This site on CheW, a chemotaxis coupling protein from Caldicellulosiruptor, poses a mixed chemical problem. Aliphatic and aromatic side chains lie beside loops carrying histidine and charged residues, so an antibody has to cover the greasy surface without stranding the polar groups around it.

Target sequence: MEQYLIFRLADEHYGLNVNNIENIEKLMPITRVPHTKEYVKGVINLRGEIVPVIDLREKIGVEKEDFGEETRILIVNWKSEFKVGLIIDEVLDVVYLSKEDFDQATRDRNEFKFSIAKYNGLLINIINLEDVLFEKTEEV

Starting antibody Fv: VH: EVQLVESGGGLVQPGGSLRLSCAASGLTISNFDMSWVRQAPGKGLEWVSVFEDDGDTYNADSVKGRFTISRDNSKNTLYLQMNSLRAEDTAVYYCARSDIIGTLDVWGQGTTVTVSS VL: DIQMTQSPSSLSASVGDRVTITCRASQSIDVLLNWYQQKPGKAPKLLIYAAVNLQSGVPSRFSGSGSGTDFTLTISSLQPEDFAIYYCQELVSESALKTFGPGTKVDIK

Backbone model:
């Protein structure tokens, strides 16, 4: 049984293991970094630390809403090696999920595969952080 | 654990060709932007070429039209095909991995290319 | 095109000294600057990214500061293993291939 942050990207529900999440921030000024992927919005100054920020909606290929008052930046650590901020549309809940909450099937969205959990009548797309942070391609 | 190992350097005459290889272990190279950076004897660092994780490639003006970067995902290996070599291409060639903003956080130990008559 | 300069081009210092190296960009690069260390006969190693962030495994005697056009790498108490060349690198060029500074050589007296 582990804790998951449940959040919204457009009309869909996603979950990320809380162990990956250092903090949840409101939007703040983002400094653009030239020649980066479209979903790389730039960097933020997080209390003196410079953290790259990506738009998770653009990365996954979910239809993008305008930023609003509920928009948040999830500060995540990848392998305790570096921090990245993930822009999301709304934080919904923090829940405990057990093995019984997970479906055996996965869901595909573009090139991403998500495990599916059921919670309070919702289908939750469970994110593996590595799969989302890195581009998937078969080119030579 | 995370390692980049370059090979294929050597002595070659001007106008000749070489192909450098960079074998990766402990990482999947298709997940990252992968680069070649060179250093001429006694000189600084020059970023020569990048193969972006999505397949786009870019070369420095100094090697444009002569060098071709490529990636074989099944062998987890990055390549640099160097044609029409010139004396000024003499350098140690490093393979490097970059993060999403272009920081080179993992480097190989380099392979030496010498272009001489 | 962004041009990078470093100063001094070389310096000699004693173990225990505080060492300061500067990097200057031809136009504002905000905080988008990296520092690398290269020991003799070895590959470069990332020290500092985004002007101020210490890379994992780098000793705390290394620090970075600055923004805009002027940046500083500081070694608070020089150690024998810090004998190296230090390079800065900008991350702002519209090119996929960014510019390194010319390097600063640090020798032990």
């Amino acid at each position: 049984m582990e804790q998951y942050l449940i959040f919204r990207l457009a009309d869909e529900h996603y979950g990320l293991n809380v162990n990956n999440i250092e903090n949840i921030e409101k939007l703040m000024p983002i400094t653009r970094v030239p020649h980066t992927k479209e979903y790389v919005k730039g960097v933020i100054n997080l209390r003196g630390e410079i953290v790259p920020v990506i738009d998770l909606r653009e990365k996954i290929g979910v239809e993008k809403e305008d930023f609003g008052e509920e928009t948040r930046i999830l500060i995540v650590n990848w392998k305790s090696e570096f921090k990245v901020g993930l822009i999301i549309d709304e934080v919904l809940d923090v829940v405990y999920l057990s093995k019984e909450d997970f479906d055996q099937a996965t869901r595909d969205r573009n090139e991403f595969k998500f495990s599916i959990a059921k919670y309070n009548g919702l289908l939750i797309n469970i994110i593996n952080l590595e799969d989302v942070l890195f581009e998937k391609t078969e080119e030579v | 654990e995370v390692q980049l190992v370059e090979s294929g350097g050597g002595l070659v005459q001007p106008g000749g060709s070489l192909r450098l290889s960079c074998a990766a272990s402990g990482l999947t190279i298709s997940n990252f932007d992968m680069s070649w950076v060179r250093q001429a004897p006694g000189k600084g660092l020059e970023w020569v070429s990048v193969f972006e994780d999505d397949g786009d490639t870019y070369n420095a003006d100094s090697v444009k039209g002569r060098f071709t970067i490529s990636r074989d995902n099944s062998k987890n290996t990055l390549y640099l095909q160097m044609n029409s070599l010139r004396a000024e291409d003499t350098a140690v060639y490093y393979c490097a991995r970059s993060d999403i903003i272009g920081t080179l956080d993992v480097w190989g130990q380099g392979t030496t290319v010498t272009v001489s008559s | 095109d962004i041009q990078m300069t470093q100063s001094p081009s070389s310096l000699s210092a004693s173990v225990g000294d505080r060492v300061t190296i500067t990097c200057r960009a031809s136009q504002s690069i905000d905080v988008l600057l990296n520092w690398y260390q290269q020991k003799p006969g070895k590959a470069p190693k990332l020290l500092i990214y985004a002007a101020v962030n210490l890379q994992s495994g780098v000793p705390s005697r290394f620090s970075g500061s600055g923004s805009g056009t002027d940046f500083t790498l500081t070694i608070s108490s020089l150690q024998p293993e810090d004998f190296a060349i230090y390079y800065c690198q900008e991350l702002v060029s519209e090119s996929a291939l960014k510019t390194f500074g010319p390097g600063t050589k640090v020798d032990i007296k």

All structures and binding effects described here are computed predictions rather than measurements. Heavy- and light-chain residues carry the prefixes H: and L:, target residues have none, and numbering is sequential along each chain.

At the start, H:Ile100, H:Ile101 and the first two light-chain CDRs cover Val33, Val43, Ile50 and Pro52. CDR-H1 meets Phe134, while CDR-H2 and CDR-L3 engage the stretch from Arg32 to Lys37. Each trial is compared with the reference, the best design so far.

## Trial 1: L:V92Y

With L:V92Y, the antibody is predicted to bind better and becomes the reference. Tyrosine only grazes Pro34 from CDR-L3, as valine did, and L:Leu32 loses its contact with Val43. The contacts do not explain the gain.

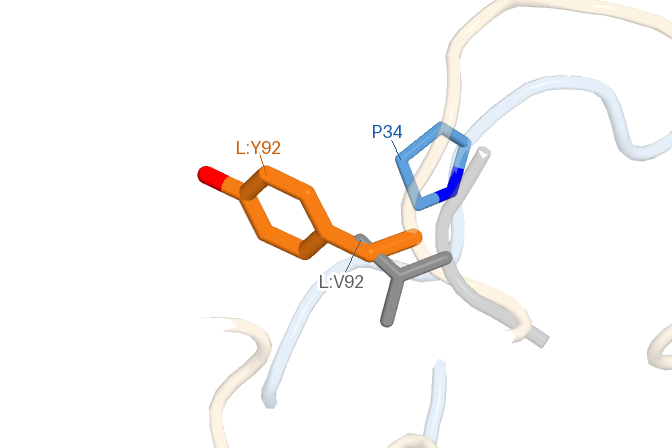
L:V92Y beside Pro34, with the old side chain gray, the new one orange and the target blue. The close-ups each come from a single predicted structure, whose polar contacts are dashed; only those that persist from model to model count as bonds in the text.

## Trial 2: H:S30K and L:L32N

Pairing H:S30K with L:L32N greatly reduces predicted binding, and both are dropped. H:Ser30 has no stable target contact, whereas L:Leu32 in CDR-L1 rests on Val33. The mutant cannot be placed reliably. Losing that hydrophobic contact is a plausible cause, but the two mutations are not separated.

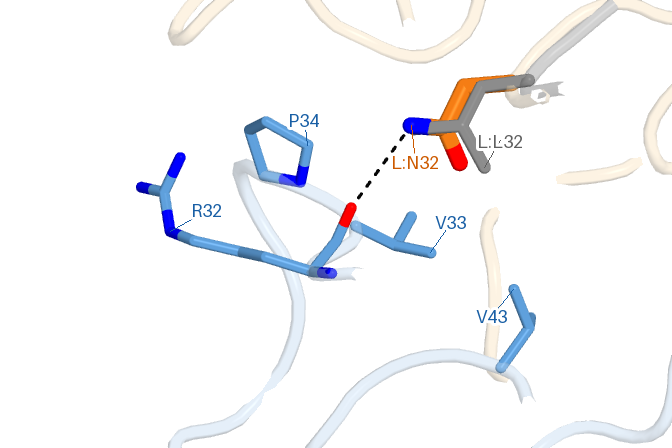
L:L32N with target Arg32, Val33, Pro34 and Val43.

## Trial 3: L:L32K

On its own, L:L32K is expected to give a far weaker binder, so leucine stays. Again no trustworthy complex emerges. With both an amide and a charge faring badly here, I infer that Val33 needs a nonpolar partner.

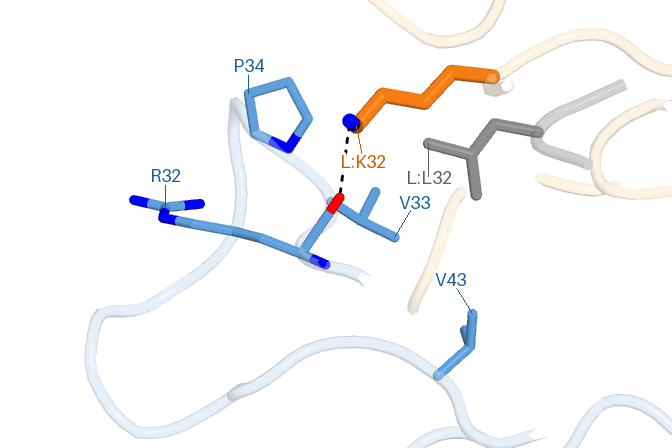
L:L32K with target Arg32, Val33, Pro34 and Val43.

## Trial 4: H:D99F and L:S56Y

The combination of H:D99F and L:S56Y comes out ahead in the prediction and is carried forward. H:Asp99 in CDR-H3 had no steady partner, but phenylalanine reaches Phe82, Leu133 and Phe134. H:Phe32 also gains Phe82, although the salt bridge from H:Asp33 to Lys37 is lost. Neither side chain at L:56 holds the target, so covering the hydrophobic cluster is the likelier explanation, though it is not tested alone.

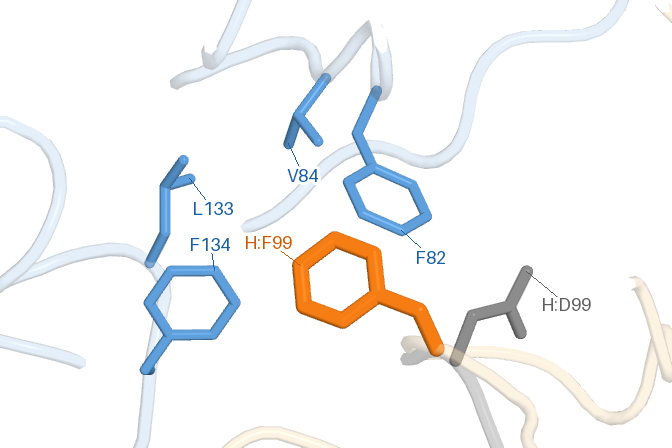
H:D99F with target Phe82, Val84, Leu133 and Phe134.

## Trial 5: L:N53Y

Predicted binding is reduced by L:N53Y, and the reference stands. This CDR-L2 asparagine lies against Glu49 and Ile50 and hydrogen-bonds to the Ile50 backbone. Tyrosine bonds to Asn45 instead and adds contact with Gly48, while L:Val31 comes off Ile50. The short amide probably suits this strand better than a bulky ring.

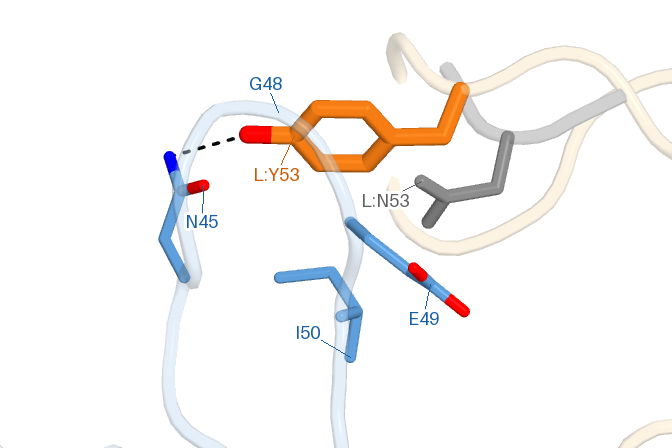
L:N53Y with target Asn45, Gly48, Glu49 and Ile50.

## Trial 6: H:F99K and L:D30E

The H:F99K, L:D30E mutant is predicted to bind worse and is set aside. Lysine keeps Phe82 but gives up Leu133 and Phe134, whereas either acid at L:30 touches Thr31. This suggests that a flexible, charged chain is a poor substitute for the ring, though the glutamate may also contribute.

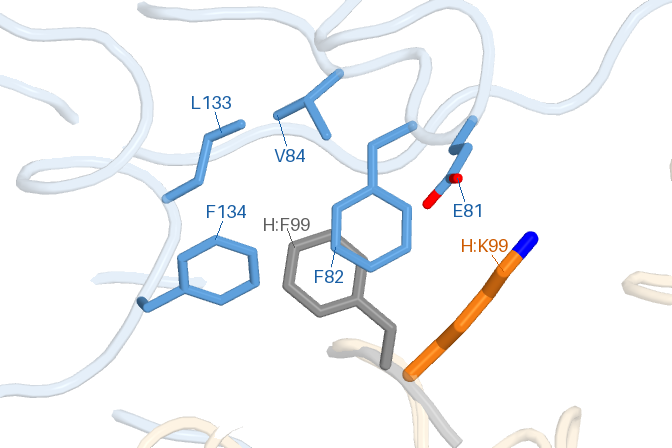
H:F99K with target Glu81, Phe82, Val84, Leu133 and Phe134.

## Trial 7: H:E52Y and H:D54E

Together, H:E52Y and H:D54E come out behind in the prediction, and neither is kept. In CDR-H2, tyrosine forfeits the glutamate's hydrogen bond to His35, and H:Tyr58 also leaves that histidine. H:Asp54 lay against Lys37 and Glu135, but the longer acid only brushes Lys37. H:Asp33 regains its salt bridge, apparently without making up for the looser fit.

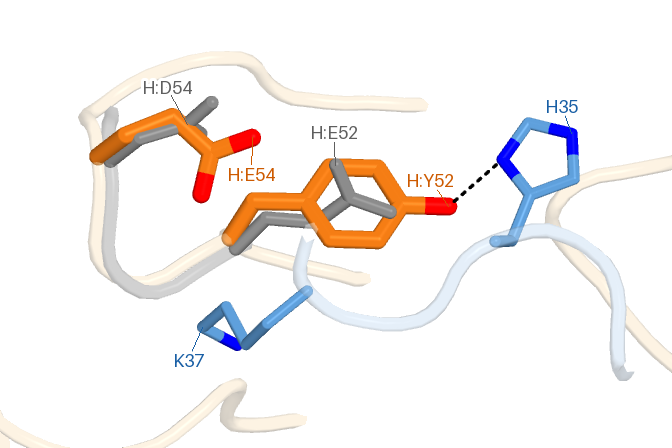
H:E52Y and H:D54E near His35 and Lys37, with the old binder laid onto the new pose.

## Trial 8: H:I100G and L:A96M

A much weaker binder is expected from H:I100G with L:A96M, so the reference is retained. H:Ile100 contacts Val40 and Val84, and L:Ala96 sits against His35, but the mutant has no dependable binding geometry. Glycine removes a hydrophobic side chain and loosens the backbone, while methionine could crowd the histidine. Either might be responsible.

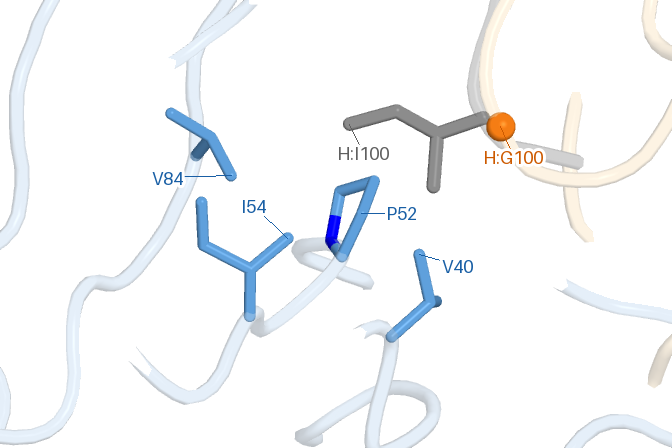
H:I100G with target Val40, Pro52, Ile54 and Val84.

## Trial 9: L:A50Y and L:S93T

Predicted binding is essentially unchanged by L:A50Y and L:S93T, which are not adopted. Tyrosine keeps alanine's contact with Ile50 and extends to Pro52. Threonine, like serine, skims Pro34 and His35, while L:Glu94 loses its backbone hydrogen bond to His35. The gains and losses may cancel.

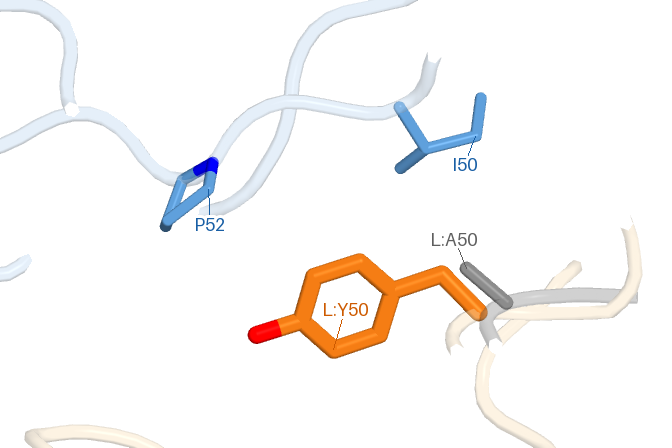
L:A50Y with target Ile50 and Pro52.

## Trial 10: H:N31L and L:S95L

With H:N31L and L:S95L, the design is predicted to bind worse and is discarded. Leucine at H:31 meets Phe134 as asparagine did, and L:95 remains at the fringe of His35. New hydrophobic contacts appear elsewhere, including H:Ile101 with Val43, so the contacts offer no clear reason for the loss.

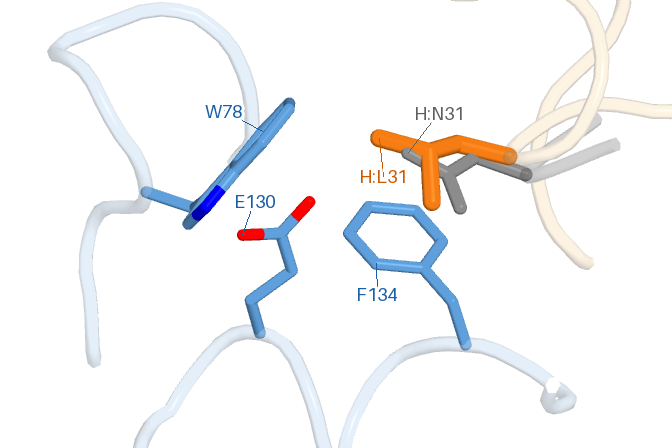
H:N31L with target Trp78, Glu130 and Phe134.

## Trial 11: H:F99N and L:E94D

Combining H:F99N with L:E94D reduces predicted binding, leaving the reference in place. Asparagine lets go of the whole cluster of Phe82, Leu133 and Phe134, and the backbone hydrogen bond from L:94 to His35 disappears. The result fits a preference for a hydrophobic ring at H:99, but both losses could matter.

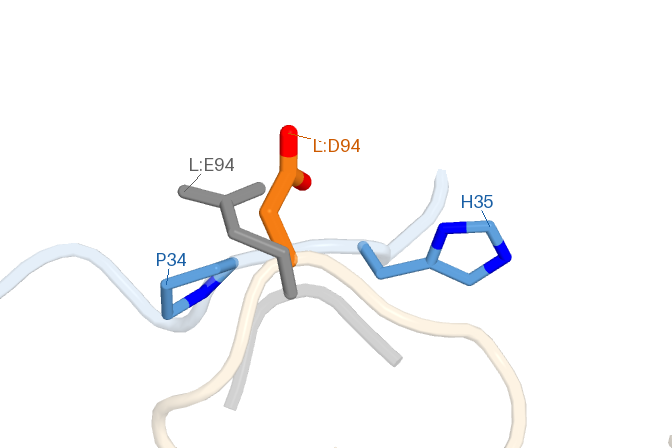
L:E94D with target Pro34 and His35.

## Trial 12: L:V31M

The L:V31M mutant comes out about level in the prediction, and valine is retained. Valine lies against Ile50 from CDR-L1, whereas methionine hardly reaches it. This particular contact seems to contribute little.

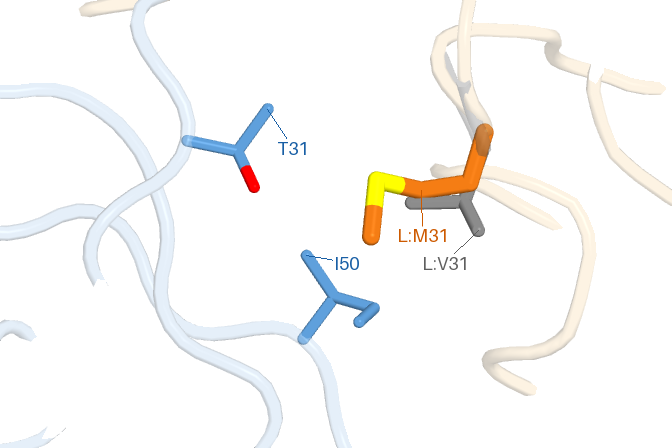
L:V31M with target Thr31 and Ile50.

## Trial 13: H:E52Q and H:D53R

H:E52Q with H:D53R is expected to make a weaker binder and is not kept. H:Asp53 pairs with Lys37 but sits near the like charge of Glu135. Arginine forms a salt bridge with Glu135 instead, and H:Asp56 picks up Lys37. Meanwhile, glutamine moves the H:52 hydrogen bond from His35 to Lys37. As in trial 7, losing the histidine bond may be costly, although neither trial isolates it.

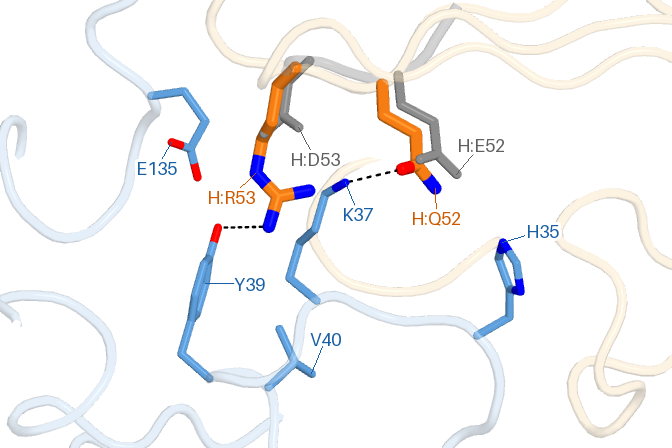
H:E52Q and H:D53R with target His35, Lys37 and Glu135.

## Trial 14: H:I100L and H:G102N

Predicted binding is improved by H:I100L and H:G102N, giving a new reference. Where isoleucine touched Val40 and Val84, leucine meets Pro52, Ile54 and Val84. Asparagine hydrogen-bonds to the His35 backbone from a position that had no steady contact. L:Lys98 also bonds to the Pro34 backbone, and the H:Asp33 salt bridge returns. Both the altered packing and the polar bonds could help.

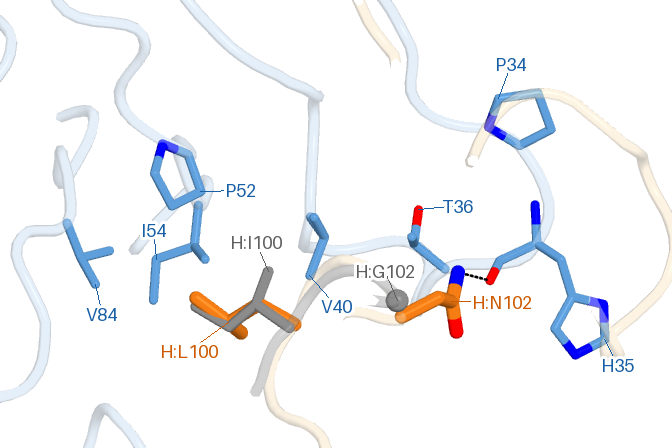
H:I100L and H:G102N with target His35, Val40, Pro52, Ile54 and Val84.

## Trial 15: H:T103E and L:Y92N

The design with H:T103E and L:Y92N is predicted to bind better, and both are carried forward. Asparagine settles against Pro34, which tyrosine only grazed, while neither residue at H:103 engages the target. H:Ile101 trades Val33 for Ile50 and Pro52, and H:Asn102 reaches Phe82. The Ile54 contact and the H:Asp33 salt bridge are lost. CDR-H3 appears to reseat, and either mutation could drive that.

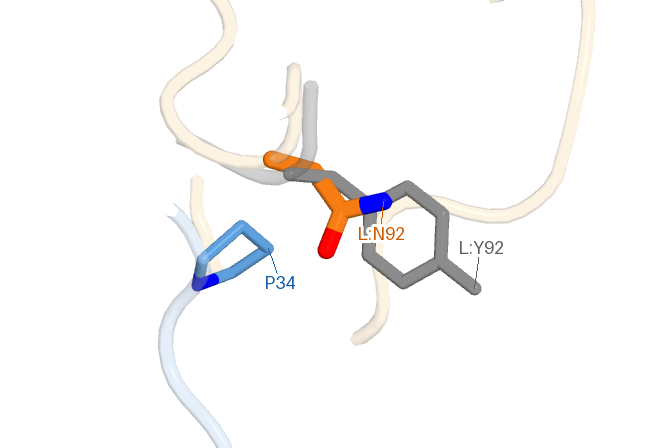
L:Y92N with target Pro34.

## Trial 16: H:I101P

H:I101P falls far behind in the prediction and is rejected. Isoleucine spans Val43, Ile50 and Pro52, whereas proline touches Val33 and Val43. Its neighbors suffer too, with H:Leu100 losing Val84 and H:Asn102 losing Phe82. Proline's constrained backbone probably distorts the loop as well as shortening its reach.

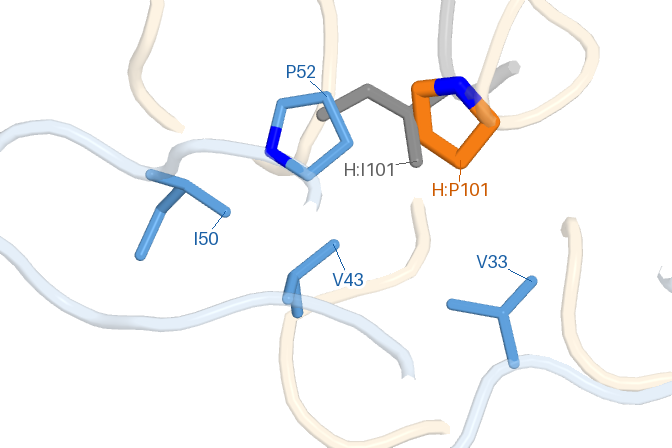
H:I101P with target Val33, Val43, Ile50 and Pro52.

## What this target wants

The best design comes from trial 15 and is predicted to bind far better than the start. It carries H:D99F, H:I100L, H:G102N, H:T103E, L:S56Y and L:V92N, and its interface is modelled with confidence.

Final sequence: VH: EVQLVESGGGLVQPGGSLRLSCAASGLTISNFDMSWVRQAPGKGLEWVSVFEDDGDTYNADSVKGRFTISRDNSKNTLYLQMNSLRAEDTAVYYCARSFLINELDVWGQGTTVTVSS VL: DIQMTQSPSSLSASVGDRVTITCRASQSIDVLLNWYQQKPGKAPKLLIYAAVNLQYGVPSRFSGSGSGTDFTLTISSLQPEDFAIYYCQELNSESALKTFGPGTKVDIK

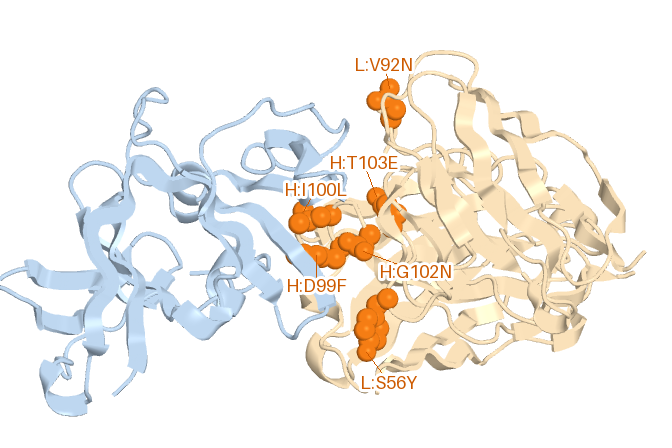
The final complex, with CheW pale blue, the antibody pale orange and side chains that differ from the start as orange spheres.

The predictions favor a hydrophobic center built on CDR-H3: an aromatic ring at H:99 against Phe82, Leu133 and Phe134, and branched aliphatic residues at H:100 and H:101 across Val40, Val43, Ile50, Pro52 and Val84. Leucine at L:32 extends this cover to Val33.

Around that center, they favor well-placed polar groups. L:Asn53 bonds to the Ile50 backbone, H:Glu52 and the backbone of L:Glu94 hold His35, and H:Asp53 and H:Asp54 pair with Lys37. Asparagines at H:102 and L:92 fit against Phe82 and Pro34, though each arrived with another mutation.

The predictions argue most directly against lysine at L:32, proline at H:101 and tyrosine at L:53. Paired mutations also caution against polar residues at H:99, glycine at H:100 and disturbing the CDR-H2 acids. Extra hydrophobic bulk at H:31, L:31 or L:50 brings no predicted gain in the variants tried.